Biochemist: Which surface of this response regulator, from Arenibacter, does the binder cover? Proteins of this family are signalling switches, typically controlled by phosphorylation. Here are the two chains we start from.
Target: MIPLVYIIDDDLVSQFATQYRLKQAIGECSLVSFDSAKEGLKGFIDQLTDGKKLPDILFLDLEMPNMDGWEFLKEFRNIHNNNIPTEIYVLSAFANAEDRKKVKNHPMVKGYFNKPLTLVDAKKIVINKQKVKLSSD
Starting binder, a 64-residue minibinder: SVEKVTQKEFDADLKEFKKEARKQFGDDGEKYNTVVNSNKRYLDILLNLSDEEAKKELKKQFAR

A model of the two together, with the target as the first chain:
């Protein structure tokens, strides 16, 4: 099964760099990028409503205009249930200690990485998905 | 800690990165040049700078 990954980030450089490193780590994967939190949320809800495949992994930038990543997490928590497989990783540019602590404690967030996403960090996500899948079954 | 790269790894990564950028944005457009130049700077930091200097430069370049 080809992994489905959402990338929600308004910055072209960050978006493409993330796509590139994920392809290096995963190989064959389906990547869908959204330039805003609102479009990302709409895209997710449309798939959920239509009973279509949901992303296995969602990368979320915190700082975006209009609707930021914190607002996205608030809205996502309102629709989330135990049947939704999506693991959210925050990808942010060198957040302060308080934001890092807030992300670590957030019930919807699986992990946190600094921009840019490195090949090493991308490989950690792939290995964790494989371990969790095997262990959970 | 920051993972260093060799010149061989730099060249190989940049070549493949350009290939992927070309697929998505075409040749020599504004978007192509923007993403390629950013990746080249990232790789240059990993090739040339000590771990402490590299962390400083990565923060400077990629902070919003």
């Amino acid at each position: 099964m080809i992994p489905l990954v959402y990338i929600i980030d308004d910055d072209l450089v960050s978006q493409f760099a993330t796509q590139y490193r994920l392809k290096q780590a995963i190989g064959e994967c389906s990547l869908v990028s959204f330039d805003s939190a609102k479009e990302g949320l709409k895209g997710f809800i449309d798939q959920l409503t239509d009973g279509k495949k949901l992303p296995d992994i969602l990368f979320l930038d915190l700082e975006m205009p209009n609707m930021d990543g914190w607002e996205f997490l608030k809205e996502f928590r309102n629709i989330h249930n135990n049947n939704i497989p999506t693991e959210i990783y925050v990808l942010s540019a060198f957040a302060n200690a308080e934001d890092r602590k807030k992300v670590k404690n957030h019930p919807m967030v699986k992990g946190y990485f600094n921009k840019p996403l490195t090949l090493v960090d991308a490989k950690k996500i792939v290995i964790n998905k494989q371990k969790v899948k095997l262990s959970s079954d | 800690s920051v993972e260093k790269v060799t010149q061989k790894e730099f060249d190989a990564d940049l070549k493949e990165f350009k290939k992927e950028a070309r697929k998505q944005f075409g040749d020599d457009g504004e978007k192509y040049n923007t993403v390629v130049n950013s990746n080249k700077r990232y790789l240059d930091i990993l090739l040339n700078l000590s771990d402490e200097e590299a962390k400083k430069e990565l923060k400077k370049q990629f902070a919003r």

Structural biologist: Mostly a helical stretch of the target from L12 to Q24, where L12, V13, F16 and Y20 offer oily and aromatic surface and R21 and K23 add positive charge. Around it lie loop residues E63, A93, F94, K115 and P116. The binder answers with three helices. Helix 1 brings D13, E16, F17, E20, A21, Q24 and F25; helix 2 brings K31, V35, S38, N39 and Y42; helix 3 brings L58, K59 and F62. All of this is computed: structures and outcomes are predictions of how binding changes, and nothing has been measured.

Biochemist: Take the first candidate, L58→A with K59→S. Both residues sit on helix 3 against the target's F94. What happens?

Structural biologist: It is predicted to be strongly deleterious, so the template stays as it was. Neither A58 nor S59 keeps a lasting contact with the target, and the whole binder shifts in the model. Binder E20 also loses its salt bridge with target K23. A likely reason is that both new side chains are too small to cover F94.

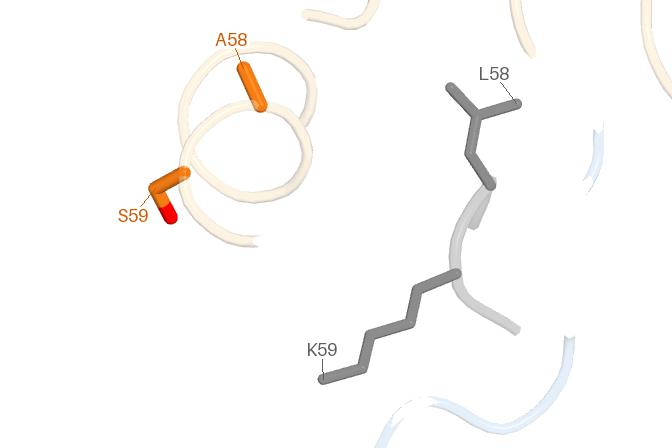
Close-up of L58→A and K59→S, old side chains gray and new ones orange, with no target residue close enough to be drawn in blue. Each close-up shows one of several predicted models, with close polar atoms joined by dashes; only those that persist from model to model count as bonds in the text.

Biochemist: Next, E16→N, E20→M and S50→G. The first two lie on helix 1 over target Y20, and E20 also pairs with K23. S50 is in a loop, away from the target.

Structural biologist: This candidate is favored by the calculation, and all three edits enter the template. N16 still rests on Y20. M20 gives up the salt bridge but now touches target F16, Q19, Y20 and K23. Binder R64 loses its salt bridges with D10 and D61, yet the total still improves. Perhaps a flexible, oily side chain suits this mixed patch, though the three edits aren't separated.

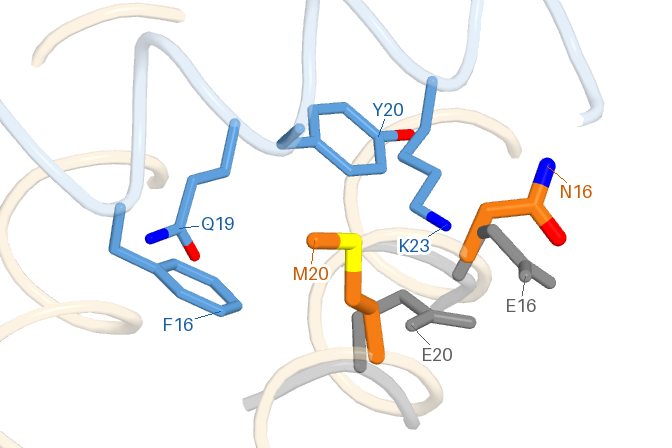
Close-up of E16→N and E20→M beside target F16, Q19, Y20 and K23.

Biochemist: Now D13→G, F17→Y and M20→I, all on helix 1. D13 bridges to target R21, F17 lies on F16 and Y20, and M20 is the residue just introduced.

Structural biologist: The calculation strongly disfavors it, and the template is unchanged. The model gives no dependable placement for this variant, so its new contacts can't be read. One plain loss is that glycine has no side chain with which to pair with R21. How much each edit contributes is unknown.

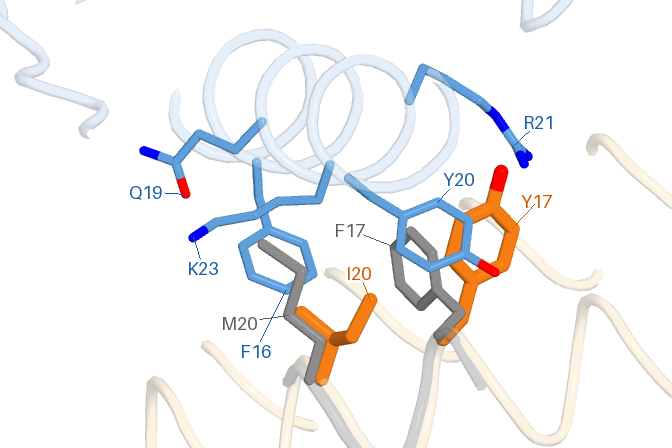
Close-up of F17→Y and M20→I, laid onto the earlier pose, near target F16, Q19, Y20, R21 and K23.

Biochemist: F17→Y again, this time with A21→S and Y42→L. A21 faces target F16 from helix 1, and Y42 touches P116 from helix 2.

Structural biologist: Predicted to destabilize the complex, by a wide margin; the template stands. Again the binder can't be placed with confidence. Two of the edits add a hydroxyl beside target F16, which may be unwelcome in oily surroundings, while the third takes away an aromatic ring from P116. The blame can't be divided.

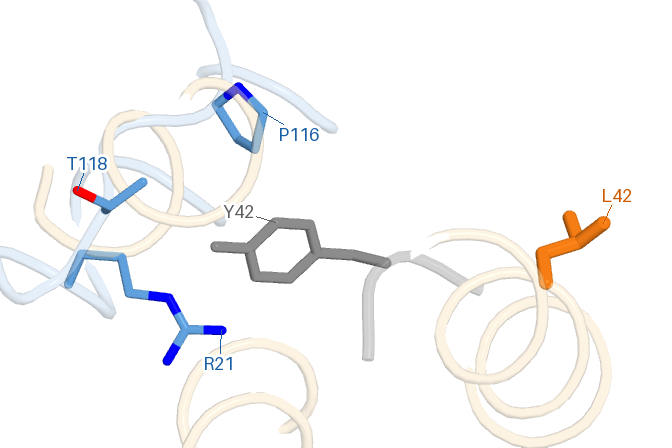
Close-up of Y42→L, laid onto the earlier pose, near target R21, P116 and T118.

Biochemist: What about A21→M with S38→A? S38 is on helix 2, against target V13.

Structural biologist: Strongly deleterious, according to the prediction, so neither edit is kept. Both new residues hold their old contacts, M21 with F16 and A38 with V13. The losses are next door: binder F17, M20 and V35 all come away from F16. The larger methionine may be crowding out its neighbors.

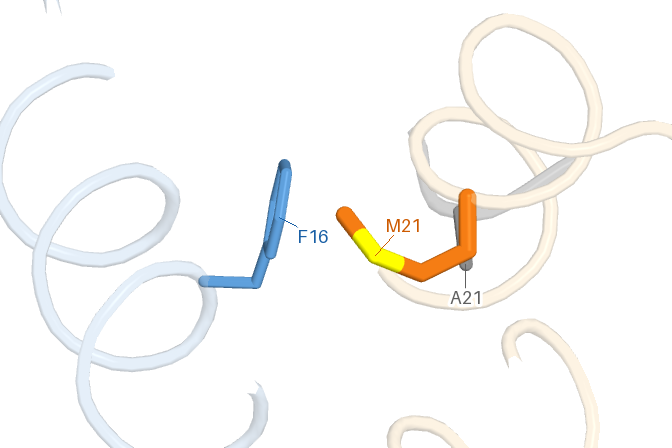
Close-up of A21→M beside target F16.

Biochemist: Then Q24→H and N39→H. Q24 lies on target F16 from helix 1; N39 hydrogen-bonds to target R21 from helix 2.

Structural biologist: That pair is predicted to be beneficial, and both histidines join the template. H24 stays on F16. H39 trades the hydrogen bond for contact with target Y20, and binder D13 regains a side-chain hydrogen bond to Y20. An aromatic ring plausibly suits a surface rich in F16 and Y20, but the two edits were only tried together.

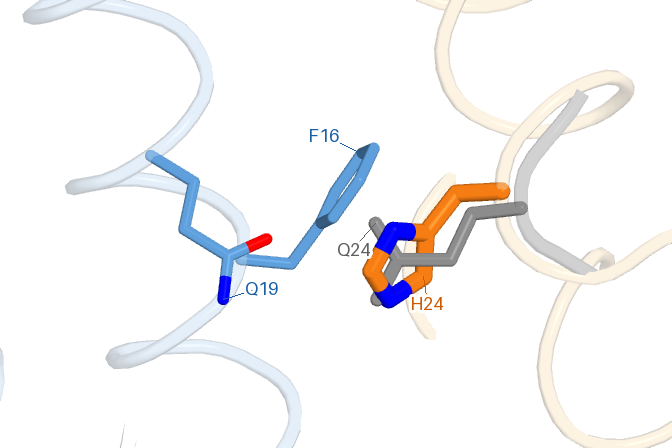
Close-up of Q24→H beside target F16 and Q19.

Biochemist: Consider M20→Q, K55→H and F62→L. K55 and F62 are on helix 3, the first only grazing target F94, the second lying on K115 and P116.

Structural biologist: This one is strongly disfavored, and the template holds. Q20 keeps F16 and Y20 but drops Q19 and K23. L62 loses both of its partners, H55 touches nothing lasting, and the binder shifts. New contacts elsewhere, such as Y42 with target R21, don't compensate. Leucine may be too small to replace the ring at 62, though the shift blurs the cause.

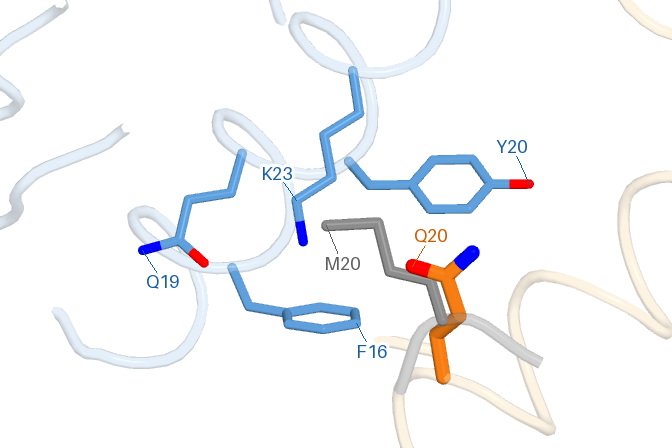
Close-up of M20→Q beside target F16, Q19, Y20 and K23.

Biochemist: Now H24→V on helix 1 and L58→N on helix 3.

Structural biologist: Deleterious, in the model's estimate, so the template keeps H24 and L58. V24 still meets target F16. N58 lets go of F94, and its neighbor K59 does too. The likelier weak point is the polar asparagine, a poor match for an aromatic ring, but the valine isn't cleared.

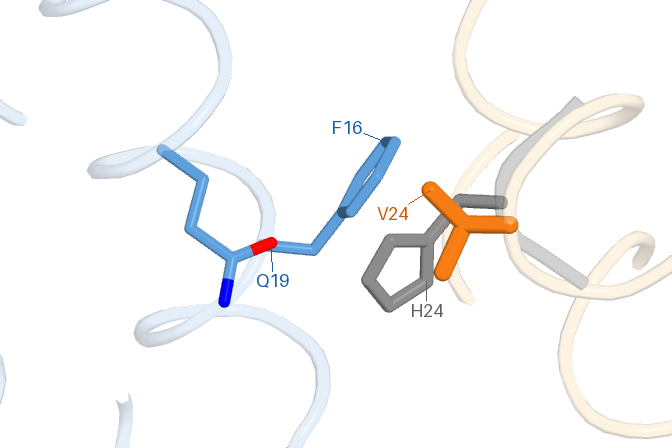
Close-up of H24→V beside target F16 and Q19.

Biochemist: E3→Q and R22→K: E3 sits in the loop before helix 1, at the edge of target V120, and R22 is on helix 1, pointing away from the target.

Structural biologist: Predicted to be neutral, and not carried forward. Q3 makes the same marginal contact with V120, and position 22 has no lasting contact before or after. With so little touching the target, little change is expected.

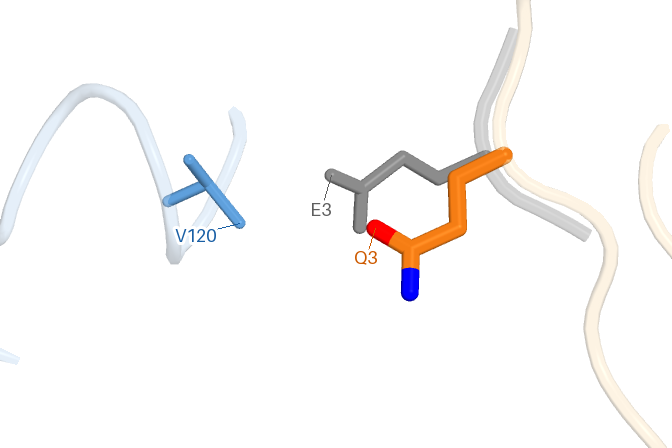
Close-up of E3→Q beside target V120.

Biochemist: E3→Q returns with K8→A, another helix 1 residue without a target contact.

Structural biologist: The calculation sees essentially no change, and the template remains. Q3 still only grazes V120, and A8 is as remote from the target as K8. Removing a charge there seems to cost the interface nothing.

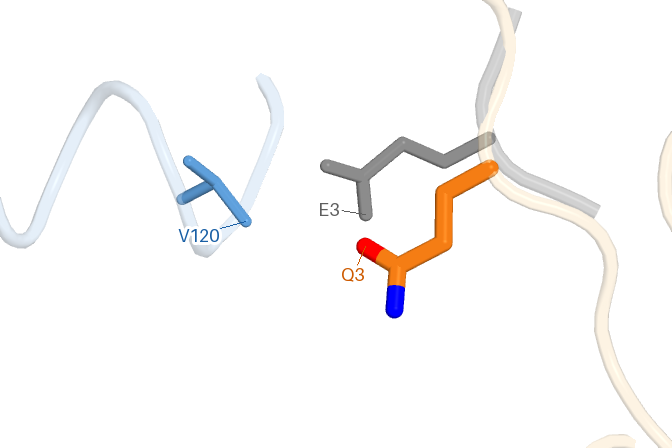
Close-up of E3→Q, here paired with K8→A, beside target V120.

Biochemist: Suppose E3→Q and R22→K are joined by F62→W, which puts a larger ring over target K115 and P116.

Structural biologist: Binding is predicted to stay level, and none of the three is adopted. W62 keeps K115 and P116 and adds V13 and S14. The contacts don't explain why that extra reach brings no gain. They do suggest that a bulky aromatic is tolerated here.

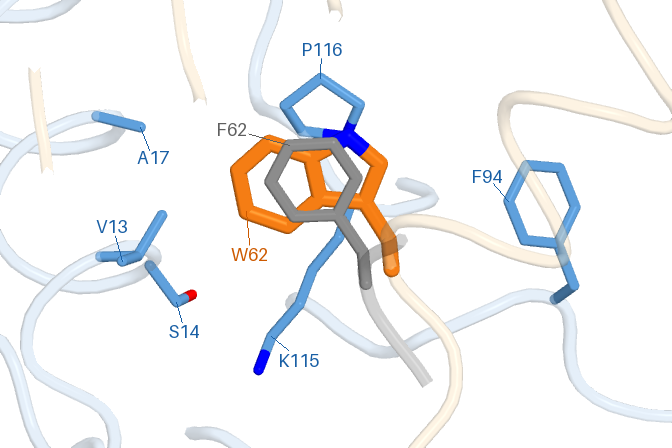
Close-up of F62→W near target V13, S14, A17, F94, K115 and P116.

Biochemist: M20→E, H24→Q and K55→D: the first two put back the starting residues on helix 1, and the third places a negative charge on helix 3.

Structural biologist: This candidate is predicted to be deleterious, and the template is kept. E20 recovers its salt bridge with target K23 and still touches Y20, but loses F16 and Q19. Q24 stays on F16, D55 finds no lasting contact, and L58 leaves F94. One reading is that the regained charge pair doesn't repay the lost packing.

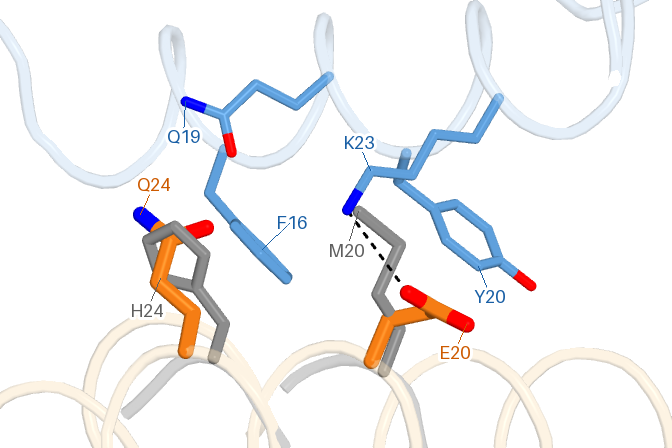
Close-up of M20→E and H24→Q beside target F16, Q19, Y20 and K23.

Biochemist: F25→E and K59→E next. F25 reaches target L12 and F16 from the end of helix 1.

Structural biologist: Strongly destabilizing, by the prediction; no change to the template. E25 keeps F16 but loses L12, while E59 still lies on F94. A charged side chain is probably ill suited to the oily L12 and F16 pair. Reversing the charge at 59 may also matter.

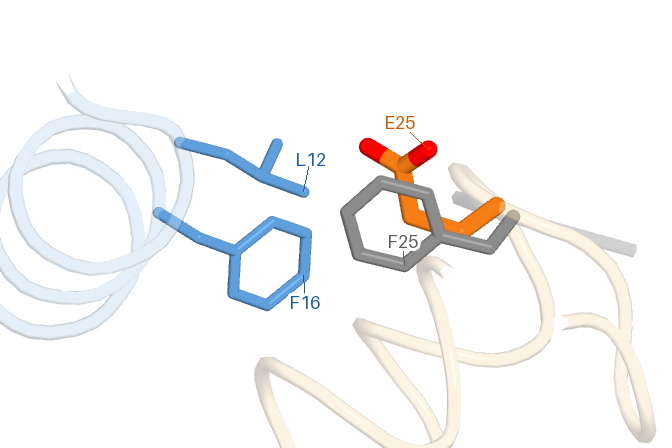
Close-up of F25→E beside target L12 and F16.

Biochemist: And F25→E together with H24→D and H39→E?

Structural biologist: The calculation disfavors it heavily, and the template stays. No trustworthy pose emerges. Three acidic side chains replace three aromatic ones facing L12, F16 and Y20, and such a surface has little to offer negative charge. Which replacement hurts most can't be told.

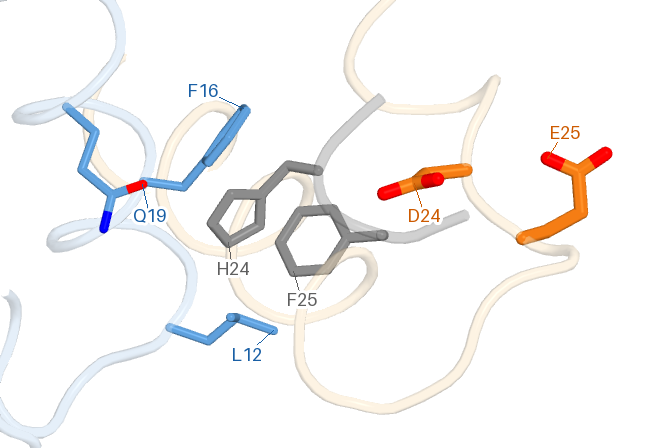
Close-up of H24→D and F25→E, laid onto the earlier pose, near target L12, F16 and Q19.

Biochemist: On helix 2, V35→Y and S38→L. V35 touches target L12 and F16; S38 touches V13.

Structural biologist: A strongly deleterious result is predicted, so V35 and S38 remain. The model can't settle on a position for the binder. Both replacements are much larger, and there may be no room for them where the helix sits close to the target.

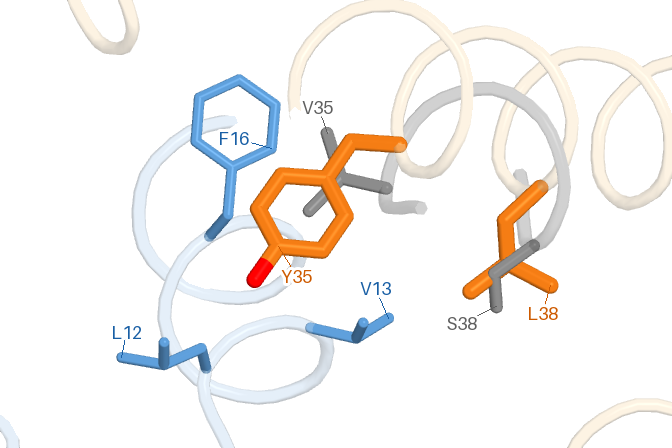
Close-up of V35→Y and S38→L near target L12, V13 and F16.

Biochemist: D13→E, F25→L and F62→W make the next candidate, with two gentle swaps on helix 1 and the tryptophan again.

Structural biologist: It is predicted to be deleterious, and nothing is carried over. E13 keeps the salt bridge with target R21 but loses its hydrogen bonds to Y20. L25 keeps F16 and loses L12. W62 again reaches V13 and S14. Since that tryptophan was neutral in earlier company, suspicion falls on the smaller L25 or the longer E13, without separating them.

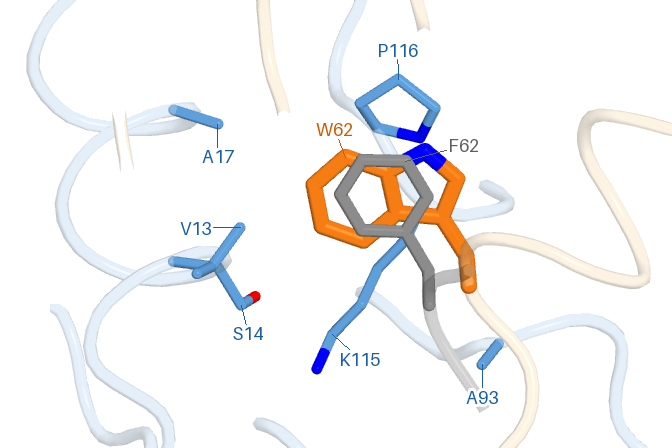
Close-up of F62→W near target V13, S14, A17, A93, K115 and P116.

Biochemist: F17→L, F25→N and V35→N change three residues that all meet target F16.

Structural biologist: Predicted to be strongly deleterious; the template is untouched. The pose is unreliable once more. Two polar asparagines now face an oily patch, and a ring is gone from position 17, so weaker packing is a fair inference.

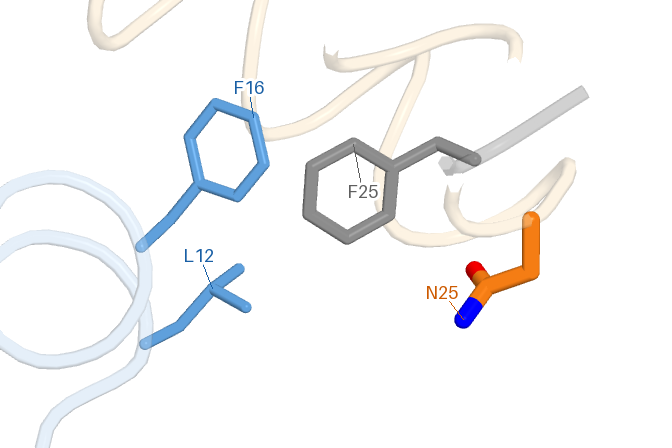
Close-up of F25→N, laid onto the earlier pose, near target L12 and F16.

Biochemist: Finally V35→F, L58→F and A63→M, larger oily side chains on helix 2, helix 3 and the loop after it, where A63 grazes target A93.

Structural biologist: The complex is predicted to be strongly destabilized, and no edit is kept. Again there is no dependable pose. All three stay oily, so polarity isn't the problem; added bulk is the likelier one.

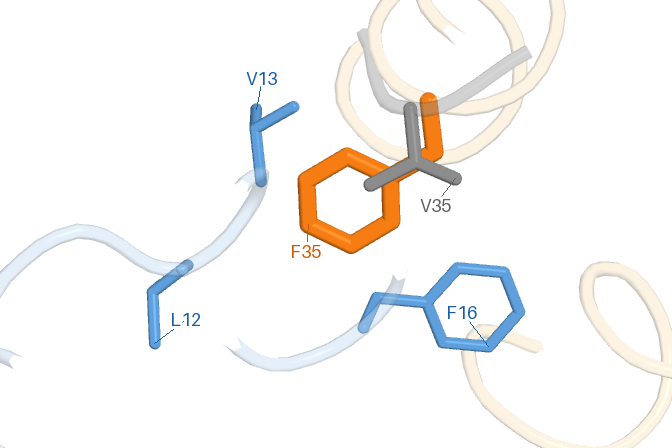
Close-up of V35→F near target L12, V13 and F16.

Biochemist: So which design comes out on top?

Structural biologist: The template carrying E16→N, E20→M, S50→G, Q24→H and N39→H. It is predicted to bind better than the starting design, and its modelled interface is confident.
Final binder: SVEKVTQKEFDADLKNFKKMARKHFGDDGEKYNTVVNSHKRYLDILLNLGDEEAKKELKKQFAR

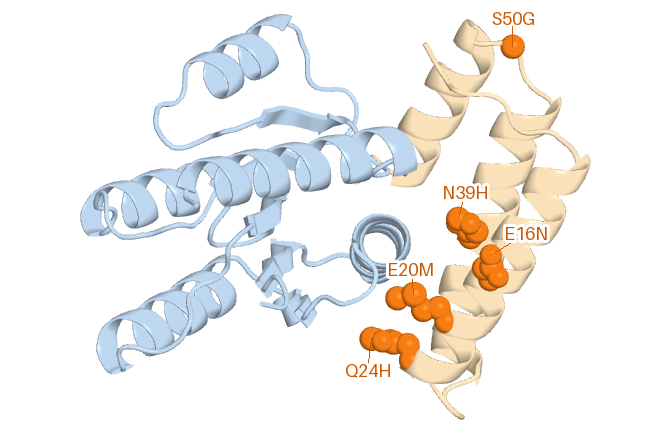
The whole final complex, target pale blue and binder pale orange, with the side chains that differ from the start as orange spheres.

Biochemist: What does this target want from a binder, then?

Structural biologist: The predictions favor an oily, aromatic face on helix 1 for target L12, F16 and Y20. Keep phenylalanine at 17 and 25: every replacement tried there came in a losing candidate. Methionine is favored at 20 over glutamate, glutamine or isoleucine, and histidine at 24 and 39, though always in combined edits. Keep D13 for target R21 and Y20.

Where the helices sit close, size matters. Small residues are favored at 21, 35 and 38, and larger ones there look risky. On helix 3, L58 and K59 serve F94, and position 62 wants a large aromatic ring for K115 and P116; tryptophan does no better than phenylalanine. Avoid acidic or polar side chains against L12 and F16. Positions 3, 8 and 22 appear free to vary, within the few changes tried. Most of these lessons come from edits made together, so single changes would be the way to test them.